The target is 4-aminobutyrate aminotransferase from Burkholderiales.

Target sequence: MAVLTVLDIIKDEGLLARATAIGERMRERLRGLAKQHHVIADVRGLGAMTGLELSTEGDLHRPATDLAAALKTEAAKRGLIILTCGNYNNIIRMMPPLTIEDAVLDEGLEIIEQSLVAAMQAQH

Starting minibinder sequence: EIKLTKAGRNMLKGPVQYAIAEYAGVDGIPSDEPLSEKERNRMANAVKKLQKQLKEFGFIKGIMKEIIEIAKNAKSKKDFMKELDKFLLN

Predicted complex (target, then binder):
Amino acid sequence: MAVLTVLDIIKDEGLLARATAIGERMRERLRGLAKQHHVIADVRGLGAMTGLELSTEGDLHRPATDLAAALKTEAAKRGLIILTCGNYNNIIRMMPPLTIEDAVLDEGLEIIEQSLVAAMQAQH
Amino acid sequence: EIKLTKAGRNMLKGPVQYAIAEYAGVDGIPSDEPLSEKERNRMANAVKKLQKQLKEFGFIKGIMKEIIEIAKNAKSKKDFMKELDKFLLN
Repeated sequence: MAVLTVLDIIKDEGLLARATAIGERMRERLRGLAKQHHVIADVRGLGAMTGLELSTEGDLHRPATDLAAALKTEAAKRGLIILTCGNYNNIIRMMPPLTIEDAVLDEGLEIIEQSLVAAMQAQH
Repeated sequence: EIKLTKAGRNMLKGPVQYAIAEYAGVDGIPSDEPLSEKERNRMANAVKKLQKQLKEFGFIKGIMKEIIEIAKNAKSKKDFMKELDKFLLN
């Protein structure tokens, strides 16, 4: 009895660690992207869930709702569906499964980067 | 011809599980415990709600329809997760 309970706790802690690792990998990559593109005003999250807030020139008082919509469209063209949230629909919410392989997660993040660049070009 | 990439298929699983947790009250922790017909219906309706949020992306309509059917026929949460992975990751 106690052995099975201890193993169940270890499994739960392993899932928490994986969620943290996924989230850290995502947010590290996205924060690097934010240094290149000032339209990314904030990168935040909890566990594996990650938010990417888009604004005009990084100004949180000027949410980039149209850019976020363009980003969704460009990502869909590249085979990735993303959701938006926030009062101004300018926050990209990403919820990868805990079972995602790192290489597949990286592919998704690459699609996000390519889609952001394309969305920015479409706005000009 | 637009279709989901491997990343896109993986990244759709989270929104599905989140919608089921939020709208059907069925968490994503695996279990062999049988799902009742009412629970399965709530799960399917949760996926339908997600489908409405994604209706602008017509190319995934068929994928969402299949996920709704998987939810309607799930024997347990573990069975649902197994069948969802089988559909999305193949």

However plausible they seem, all the structures and binding effects described here were computed, not measured.

Trial 1 made T5S/N10H in the starting design. Binder T5, in a loop, hydrogen-bonded to the backbone of target G79, and N10, in the first helix, lay against target P97, I100 and V104. The variant was predicted to bind more tightly and became the parent, the design on which further trials were built. S5 kept the hydrogen bonds, H10 rested on I100 and V104, and binder K13 gained a hydrogen bond to target T99. The histidine ring may have suited this nonpolar patch, though neither substitution was tested alone.

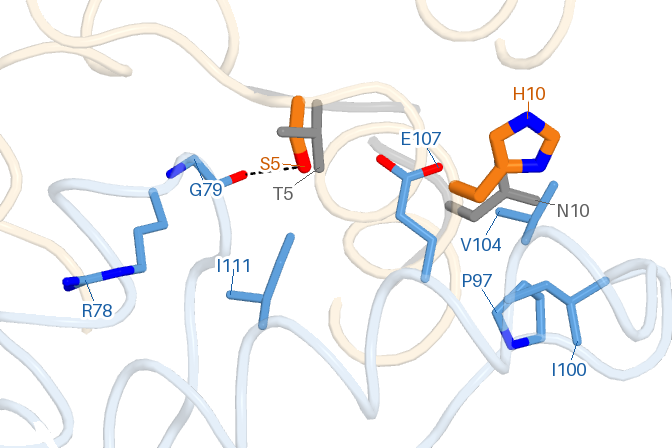
T5S/N10H near target G79, P97, I100 and V104, with old side chains in gray, new ones in orange and target residues in blue. Here and below, any dashes link polar atoms that lie close in one sampled model; the text counts only contacts that most of the models share.

Trial 2 introduced A7R/F57R. Binder A7, in the first helix, touched target E107, while the loop residue F57 covered target K72, A76 and I81. Predicted binding was much weaker, and the parent was kept. No reliable pose emerged, so any explanation is tentative, but both substitutions put a long, charged side chain where a nonpolar one had met the target.

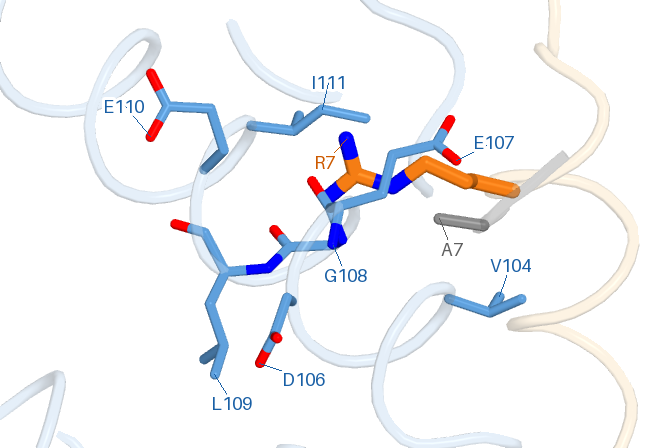
A7R near target V104, E107, G108 and I111, with the variant superimposed on the parent's pose.

In trial 3, K3Q/E56Y changed two binder loop residues. K3 grazed target G79, and E56 formed a salt bridge with target K72. This pair was predicted to bind much more weakly and was dropped. Q3 still grazed G79, Y56 found no lasting contact, and binder I60 left target I81. The salt bridge was gone, but these contacts alone did not explain so large a loss.

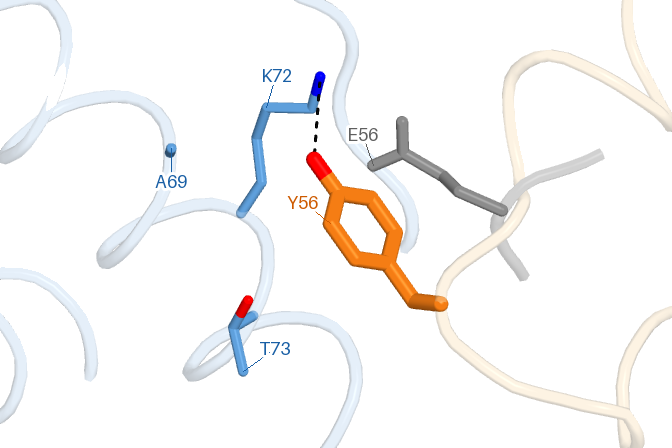
E56Y beside target A69, K72 and T73.

Trial 4 tested A7M/F57Y, again replacing the binder's alanine at target E107 and its phenylalanine on target K72, A76 and I81. The prediction was for much weaker binding, so the parent stood. Y57 kept the old ring's partners, M7 reached target L80, V104, G108 and I111, and binder L54 lost target I81. The longer side chain at position 7 may have shifted the binder, or the tyrosine hydroxyl may have been poorly accommodated.

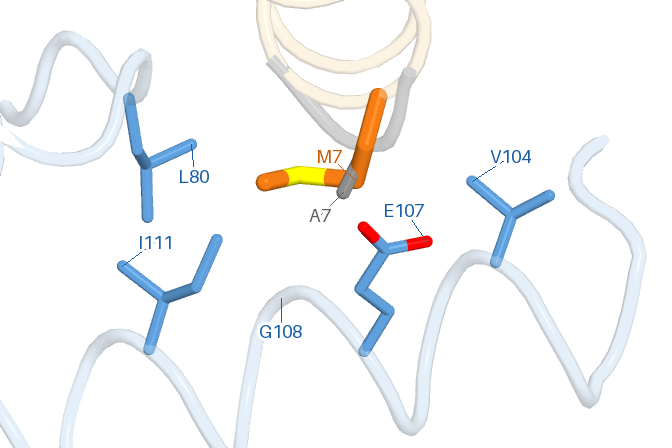
A7M among target L80, V104, E107, G108 and I111.

Trial 5 paired two loop substitutions, I29M/F57I. Binder I29 only brushed target K11, whereas F57 spanned target K72, A76 and I81. The variant was predicted to bind far more weakly and was set aside. M29 had no steady partner, I57 touched only A76, and binder K13 lost target P97 and T99. A short, branched side chain probably could not cover the same surface as the flat ring.

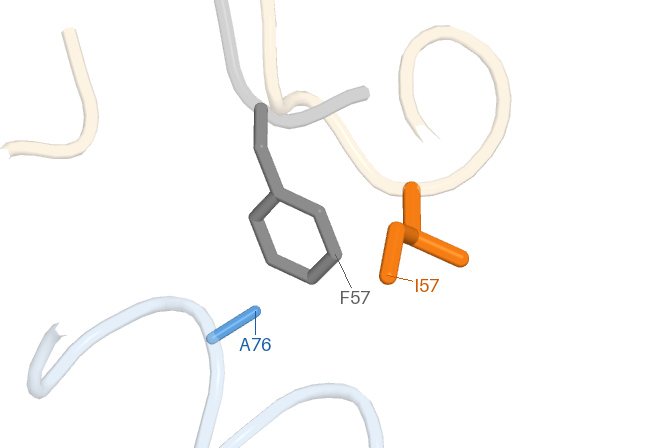
F57I next to target A76, with the parent binder superimposed on the new pose.

Trial 6 made I2F/F59I in the binder's loops, where I2 lay on target K77 and F59 on target A76 and I81. Much weaker binding was predicted, leaving the parent in place. F2 added contact with A76, but I59 made no persistent contact, and both the salt bridge to target K72 and the hydrogen bond to target T99 disappeared. Removing the ring at position 59 was the likelier cause, since it had helped cover the hydrophobic I81.

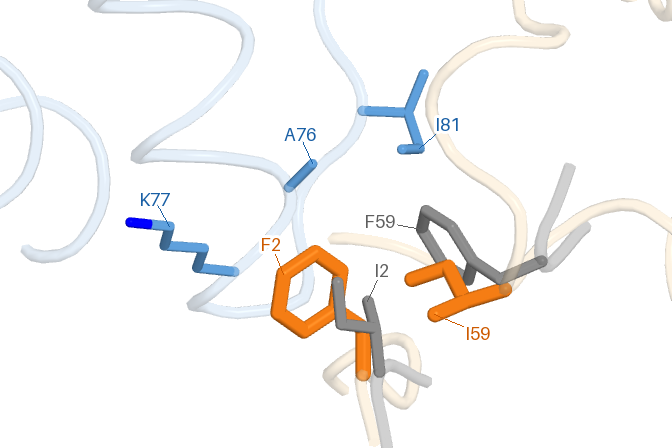
I2F/F59I around target A76, K77 and I81.

The substitutions in trial 7 were L4I/L54M. Binder L4, in a loop, lightly touched target G79 and I81, and L54, in the second helix, sat on target I81 and L83. Although chemically conservative, the pair was predicted to bind much more weakly and was discarded. I4 grazed only G79, M54 held I81 but lost L83, and binder K13 and Y18 also lost contacts. Leucine's branched shape may have fitted across I81 and L83 better than flexible methionine.

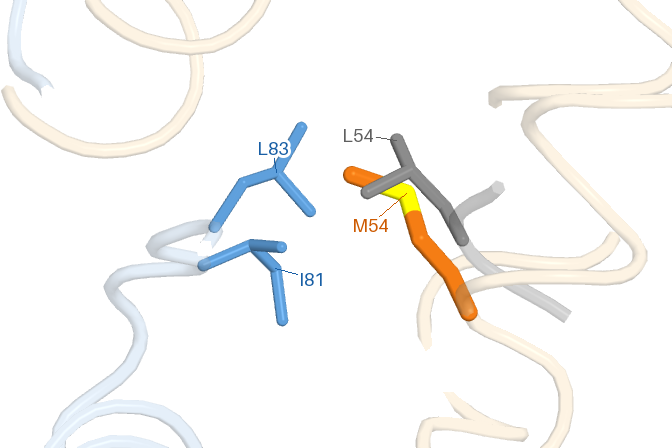
L54M by target I81 and L83.

Trial 8 introduced I2W/P15M. Binder I2 rested on target K77, and P15, in the first helix, on target L83. This variant was predicted to bind more tightly and became the new parent. W2 covered target A76 as well as K77, M15 reached target I81 as well as L83, and binder A7 gained a backbone hydrogen bond to target E107. Both larger side chains plausibly buried more nonpolar surface, and removing proline may also have eased the helix.

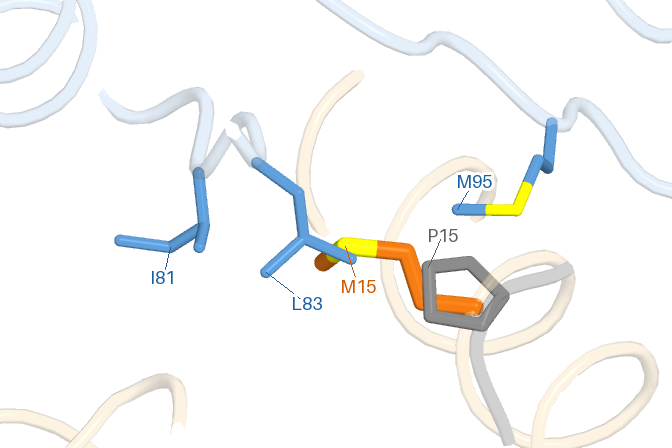
P15M facing target I81, L83 and M95.

In trial 9, S5Q/E22K replaced binder S5, hydrogen-bonded to target G79, and E22, which formed a salt bridge from the first helix to target R93. The variant was predicted to bind about as tightly as the parent, which was retained. Q5 lost the side-chain hydrogen bond but kept the one between backbones, and K22 had no steady contact. Neither lost interaction seemed essential, perhaps because water competes well for such polar groups.

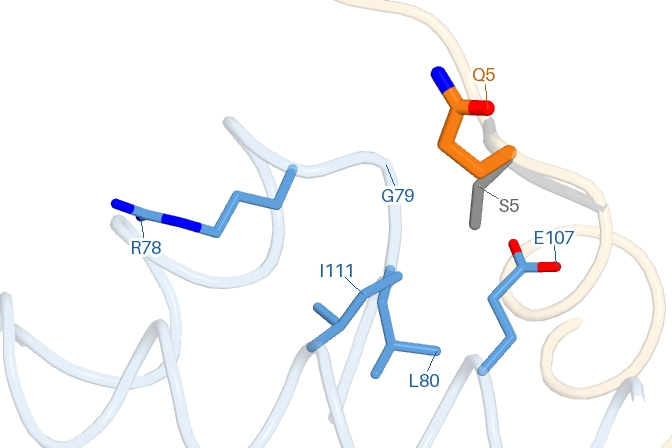
S5Q near target R78, G79, L80 and E107.

Trial 10 tested M15F/Y18F in the binder's first helix. M15 contacted target I81 and L83, and Y18 contacted target M49 and M95. Predicted binding hardly changed, and the parent stayed. F15 lay on target I82, L83 and M95, while F18 kept both methionines. This hydrophobic surface apparently accepted different shapes and had little need of the tyrosine hydroxyl.

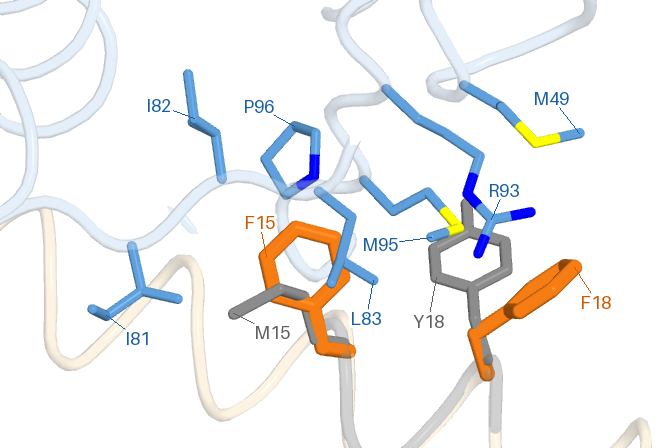
M15F/Y18F against target M49, I81, I82, L83 and M95.

Trial 11 made W2I/Q53R. Binder W2 covered target A76 and K77, and Q53, in the second helix, just reached target L83. The pair was predicted to bind about equally well and was not adopted. I2 merely grazed A76, while R53 settled against L83. Either the tryptophan mattered little, which would point to M15 for the gain in trial 8, or the arginine made up for its removal.

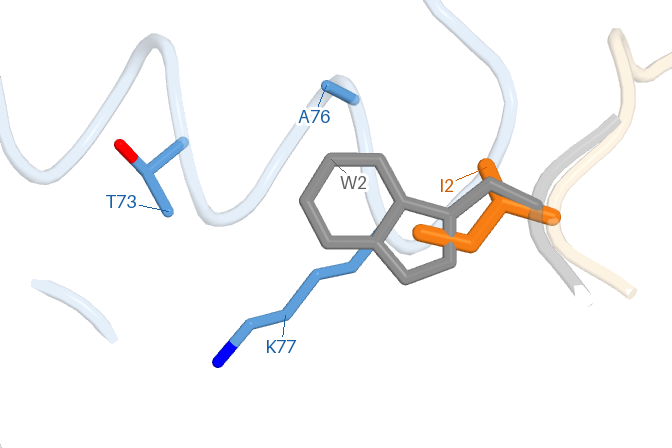
W2I beside target T73, A76 and K77.

Trial 12 combined A7L/D27K. Binder A7 touched target E107 and hydrogen-bonded to it through the backbone, while the loop residue D27 had no regular partner. The variant was predicted to bind far more weakly and was dropped. L7 met target L80, V104, G108 and I111 instead of E107, and binder K6 and H10 lost target V104 and I100, respectively. With K27 also making no steady contact, the leucine was the likely cause: its bulk probably pushed the helix out of its close fit.

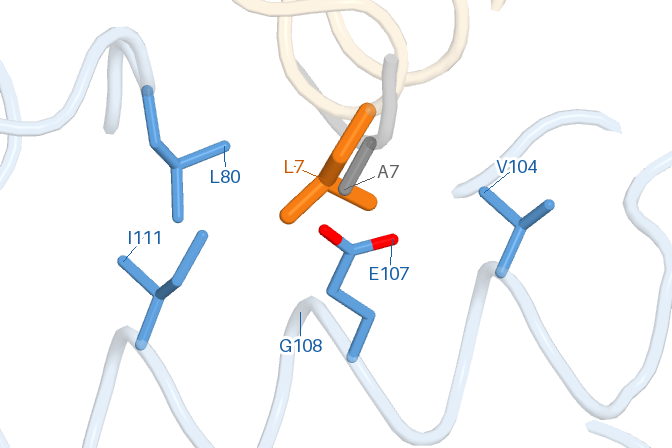
A7L among target L80, V104, E107, G108 and I111.

In trial 13, Y18L/L50R replaced binder Y18, on target M49 and M95, and L50, which brushed target L83 from the second helix. The prediction was for similar binding, so the parent remained. L18 kept both methionines, suggesting that hydrophobic contact mattered more there than an aromatic ring. R50 leaned on L83 but came close to the positive charge of target R93, effects that may have cancelled.

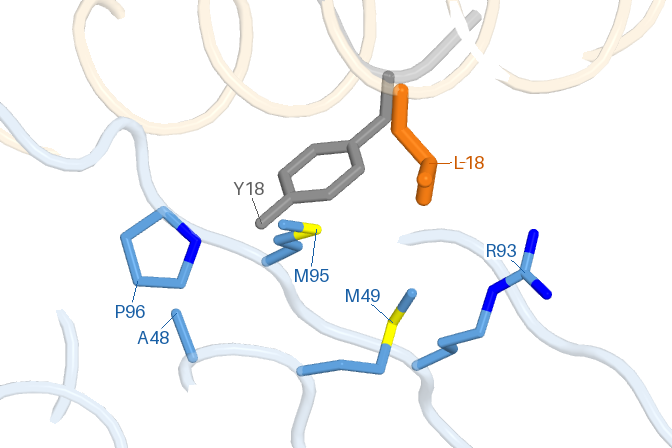
Y18L near target M49, R93 and M95.

Trial 14 tried W2I/H10L, exchanging the binder's tryptophan on target A76 and K77 and its histidine on target I100 and V104. This design was predicted to bind more weakly and was not kept. I2 touched its neighbors only lightly, L10 added target P97, and binder A7 lost its hydrogen bond to target E107. Because W2I had been tolerated in trial 11, albeit with a different companion, suspicion fell on H10L. Greater hydrophobicity was apparently not enough at this position.

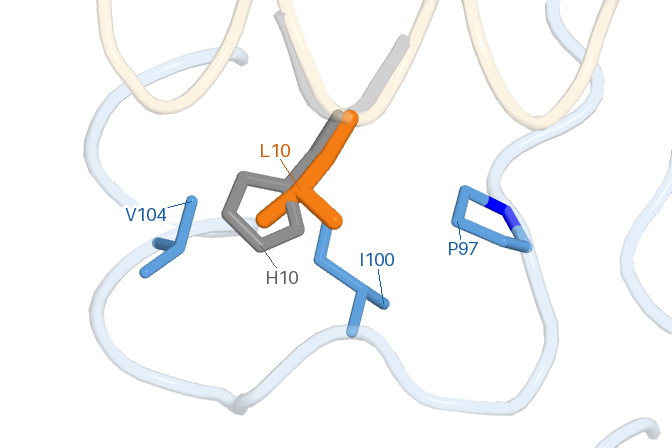
H10L against target P97, I100 and V104.

Trial 15 made E22R/E56D, altering the binder glutamates that paired with target R93 and K72, respectively. Binding was predicted to be about as tight as before, and the parent was kept. Neither R22 nor D56 held a steady contact, so both salt bridges appeared dispensable. The loss in trial 3 therefore probably arose from the tyrosine itself or from K3Q, rather than from the broken bridge.

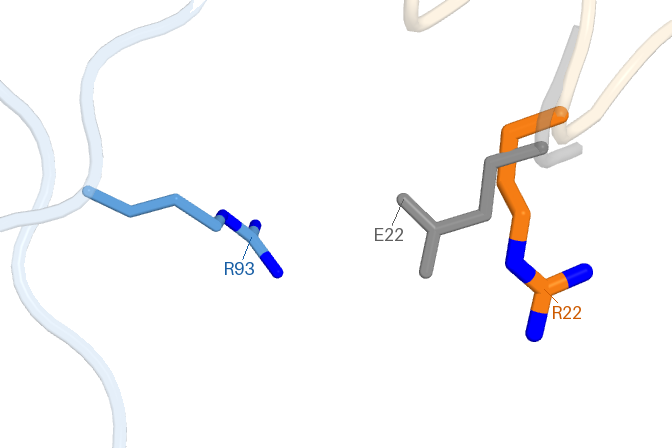
E22R beside target R93.

Trial 16 introduced L4A/A7F. Binder L4 skimmed target G79 and I81, and A7 sat against target E107. The variant was predicted to bind much more weakly and was rejected. A4 grazed only G79, and F7 contacted target L80, I100, V104, L105 and G108. Meanwhile binder W2 left target A76 and K77, and Y18 left target M49. As with methionine and leucine at position 7, new local contacts seemed to come at the expense of the wider fit.

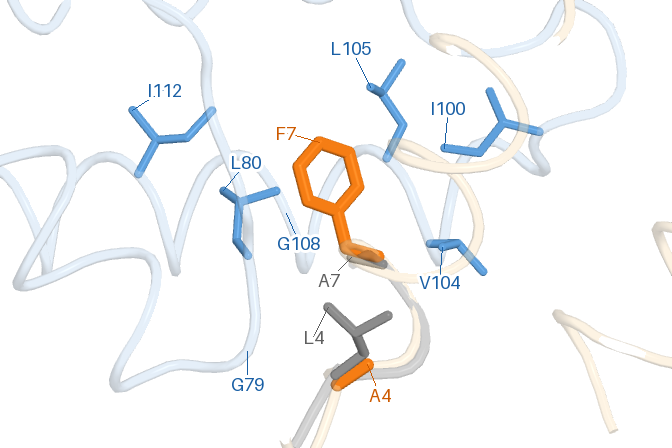
A7F/L4A near target G79, L80, I100, V104, L105 and G108.

Trial 17 tested G28Y/G58D at two binder loop glycines, neither in steady contact with the target. No appreciable change in binding was predicted, and the parent stood. Y28 reached target L98, while D58 remained without a partner. The added contact was probably too peripheral to matter.

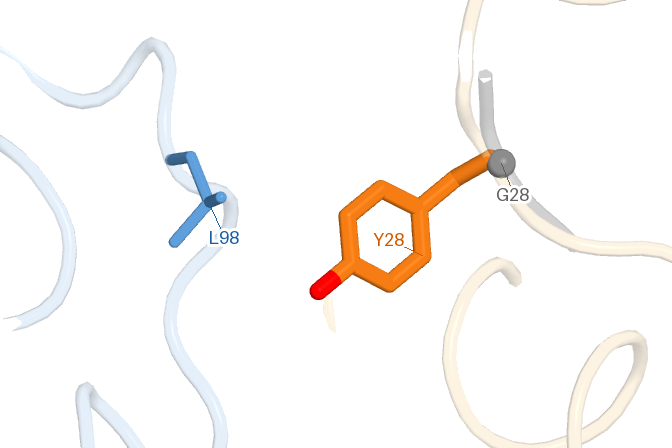
G28Y next to target L98.

In trial 18, G8A/M11Q changed the binder's first helix. G8 lay close to target G79 and L80 with little contact, and M11 nestled against target L80, M94 and P96. The pair was predicted to bind far more weakly and was discarded. Its pose was too uncertain to assign contacts. A polar amide may have been costly in the methionine's hydrophobic site, or an added methyl at position 8 may have lacked room.

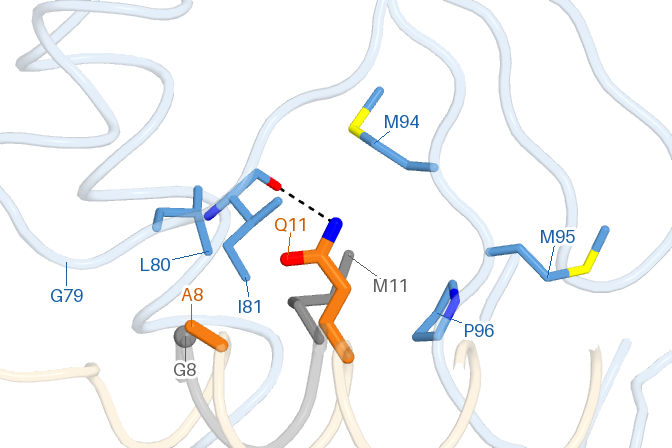
M11Q/G8A by target G79, L80, M94 and P96.

Trial 19 made L4N/A7K, replacing the binder leucine that brushed target G79 and I81 and the alanine at target E107. Much weaker binding was predicted, and the parent was retained. No dependable pose was found. Lysine might have been expected to pair with E107, but, like arginine, it may have been too large for the site. A contribution from L4N could not be excluded.

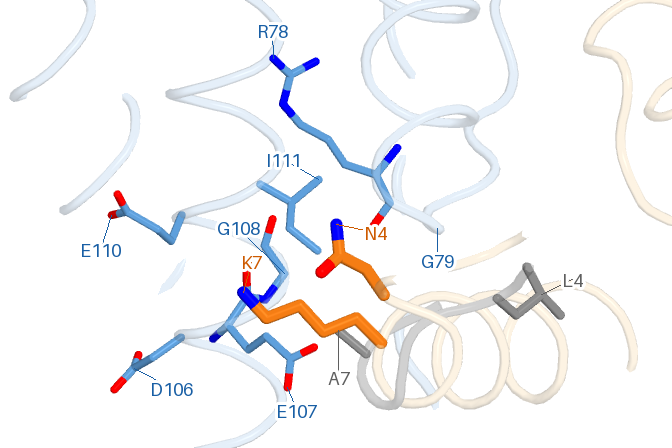
A7K/L4N near target G79, E107, G108 and I111, with the variant superimposed on the parent's pose.

The best design overall came from trial 8 and carried I2W/T5S/N10H/P15M. It was predicted to bind much more tightly than the starting design, with a confidently modelled interface.

Final sequence: EWKLSKAGRHMLKGMVQYAIAEYAGVDGIPSDEPLSEKERNRMANAVKKLQKQLKEFGFIKGIMKEIIEIAKNAKSKKDFMKELDKFLLN

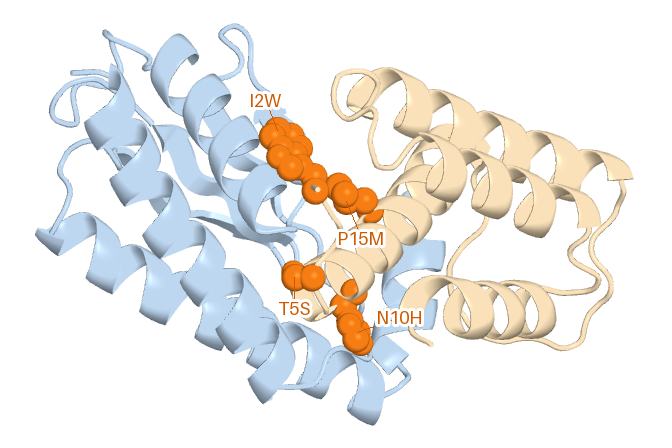
The final complex, with the target in pale blue, the binder in pale orange and side chains that differ from the start as orange spheres.

For this target, the predictions favored hydrophobic coverage of the surface formed by A76, L80, I81, L83 and M94 to P96. On the binder, that meant keeping methionine at 11, leucine at 54 and phenylalanine at 57 and 59, although each was only ever changed alongside another residue. Positions 15 and 18 were more permissive, accepting methionine or phenylalanine at 15 and tyrosine, phenylalanine or leucine at 18. Binder position 5 anchored a loop to target G79 through its backbone, histidine at 10 was favored over target I100 and V104, and tryptophan at 2 seemed optional.

The clearest thing to avoid was bulk at binder position 7, where every variant that replaced alanine was predicted to bind much more weakly. Keeping G8 and L4 was also the safer choice, as was avoiding tyrosine at 56. The salt bridges to target K72 and R93 and the added contact at target L98 made little predicted difference, so the predictions favored preserving a close, mostly nonpolar fit over adding contacts for their own sake.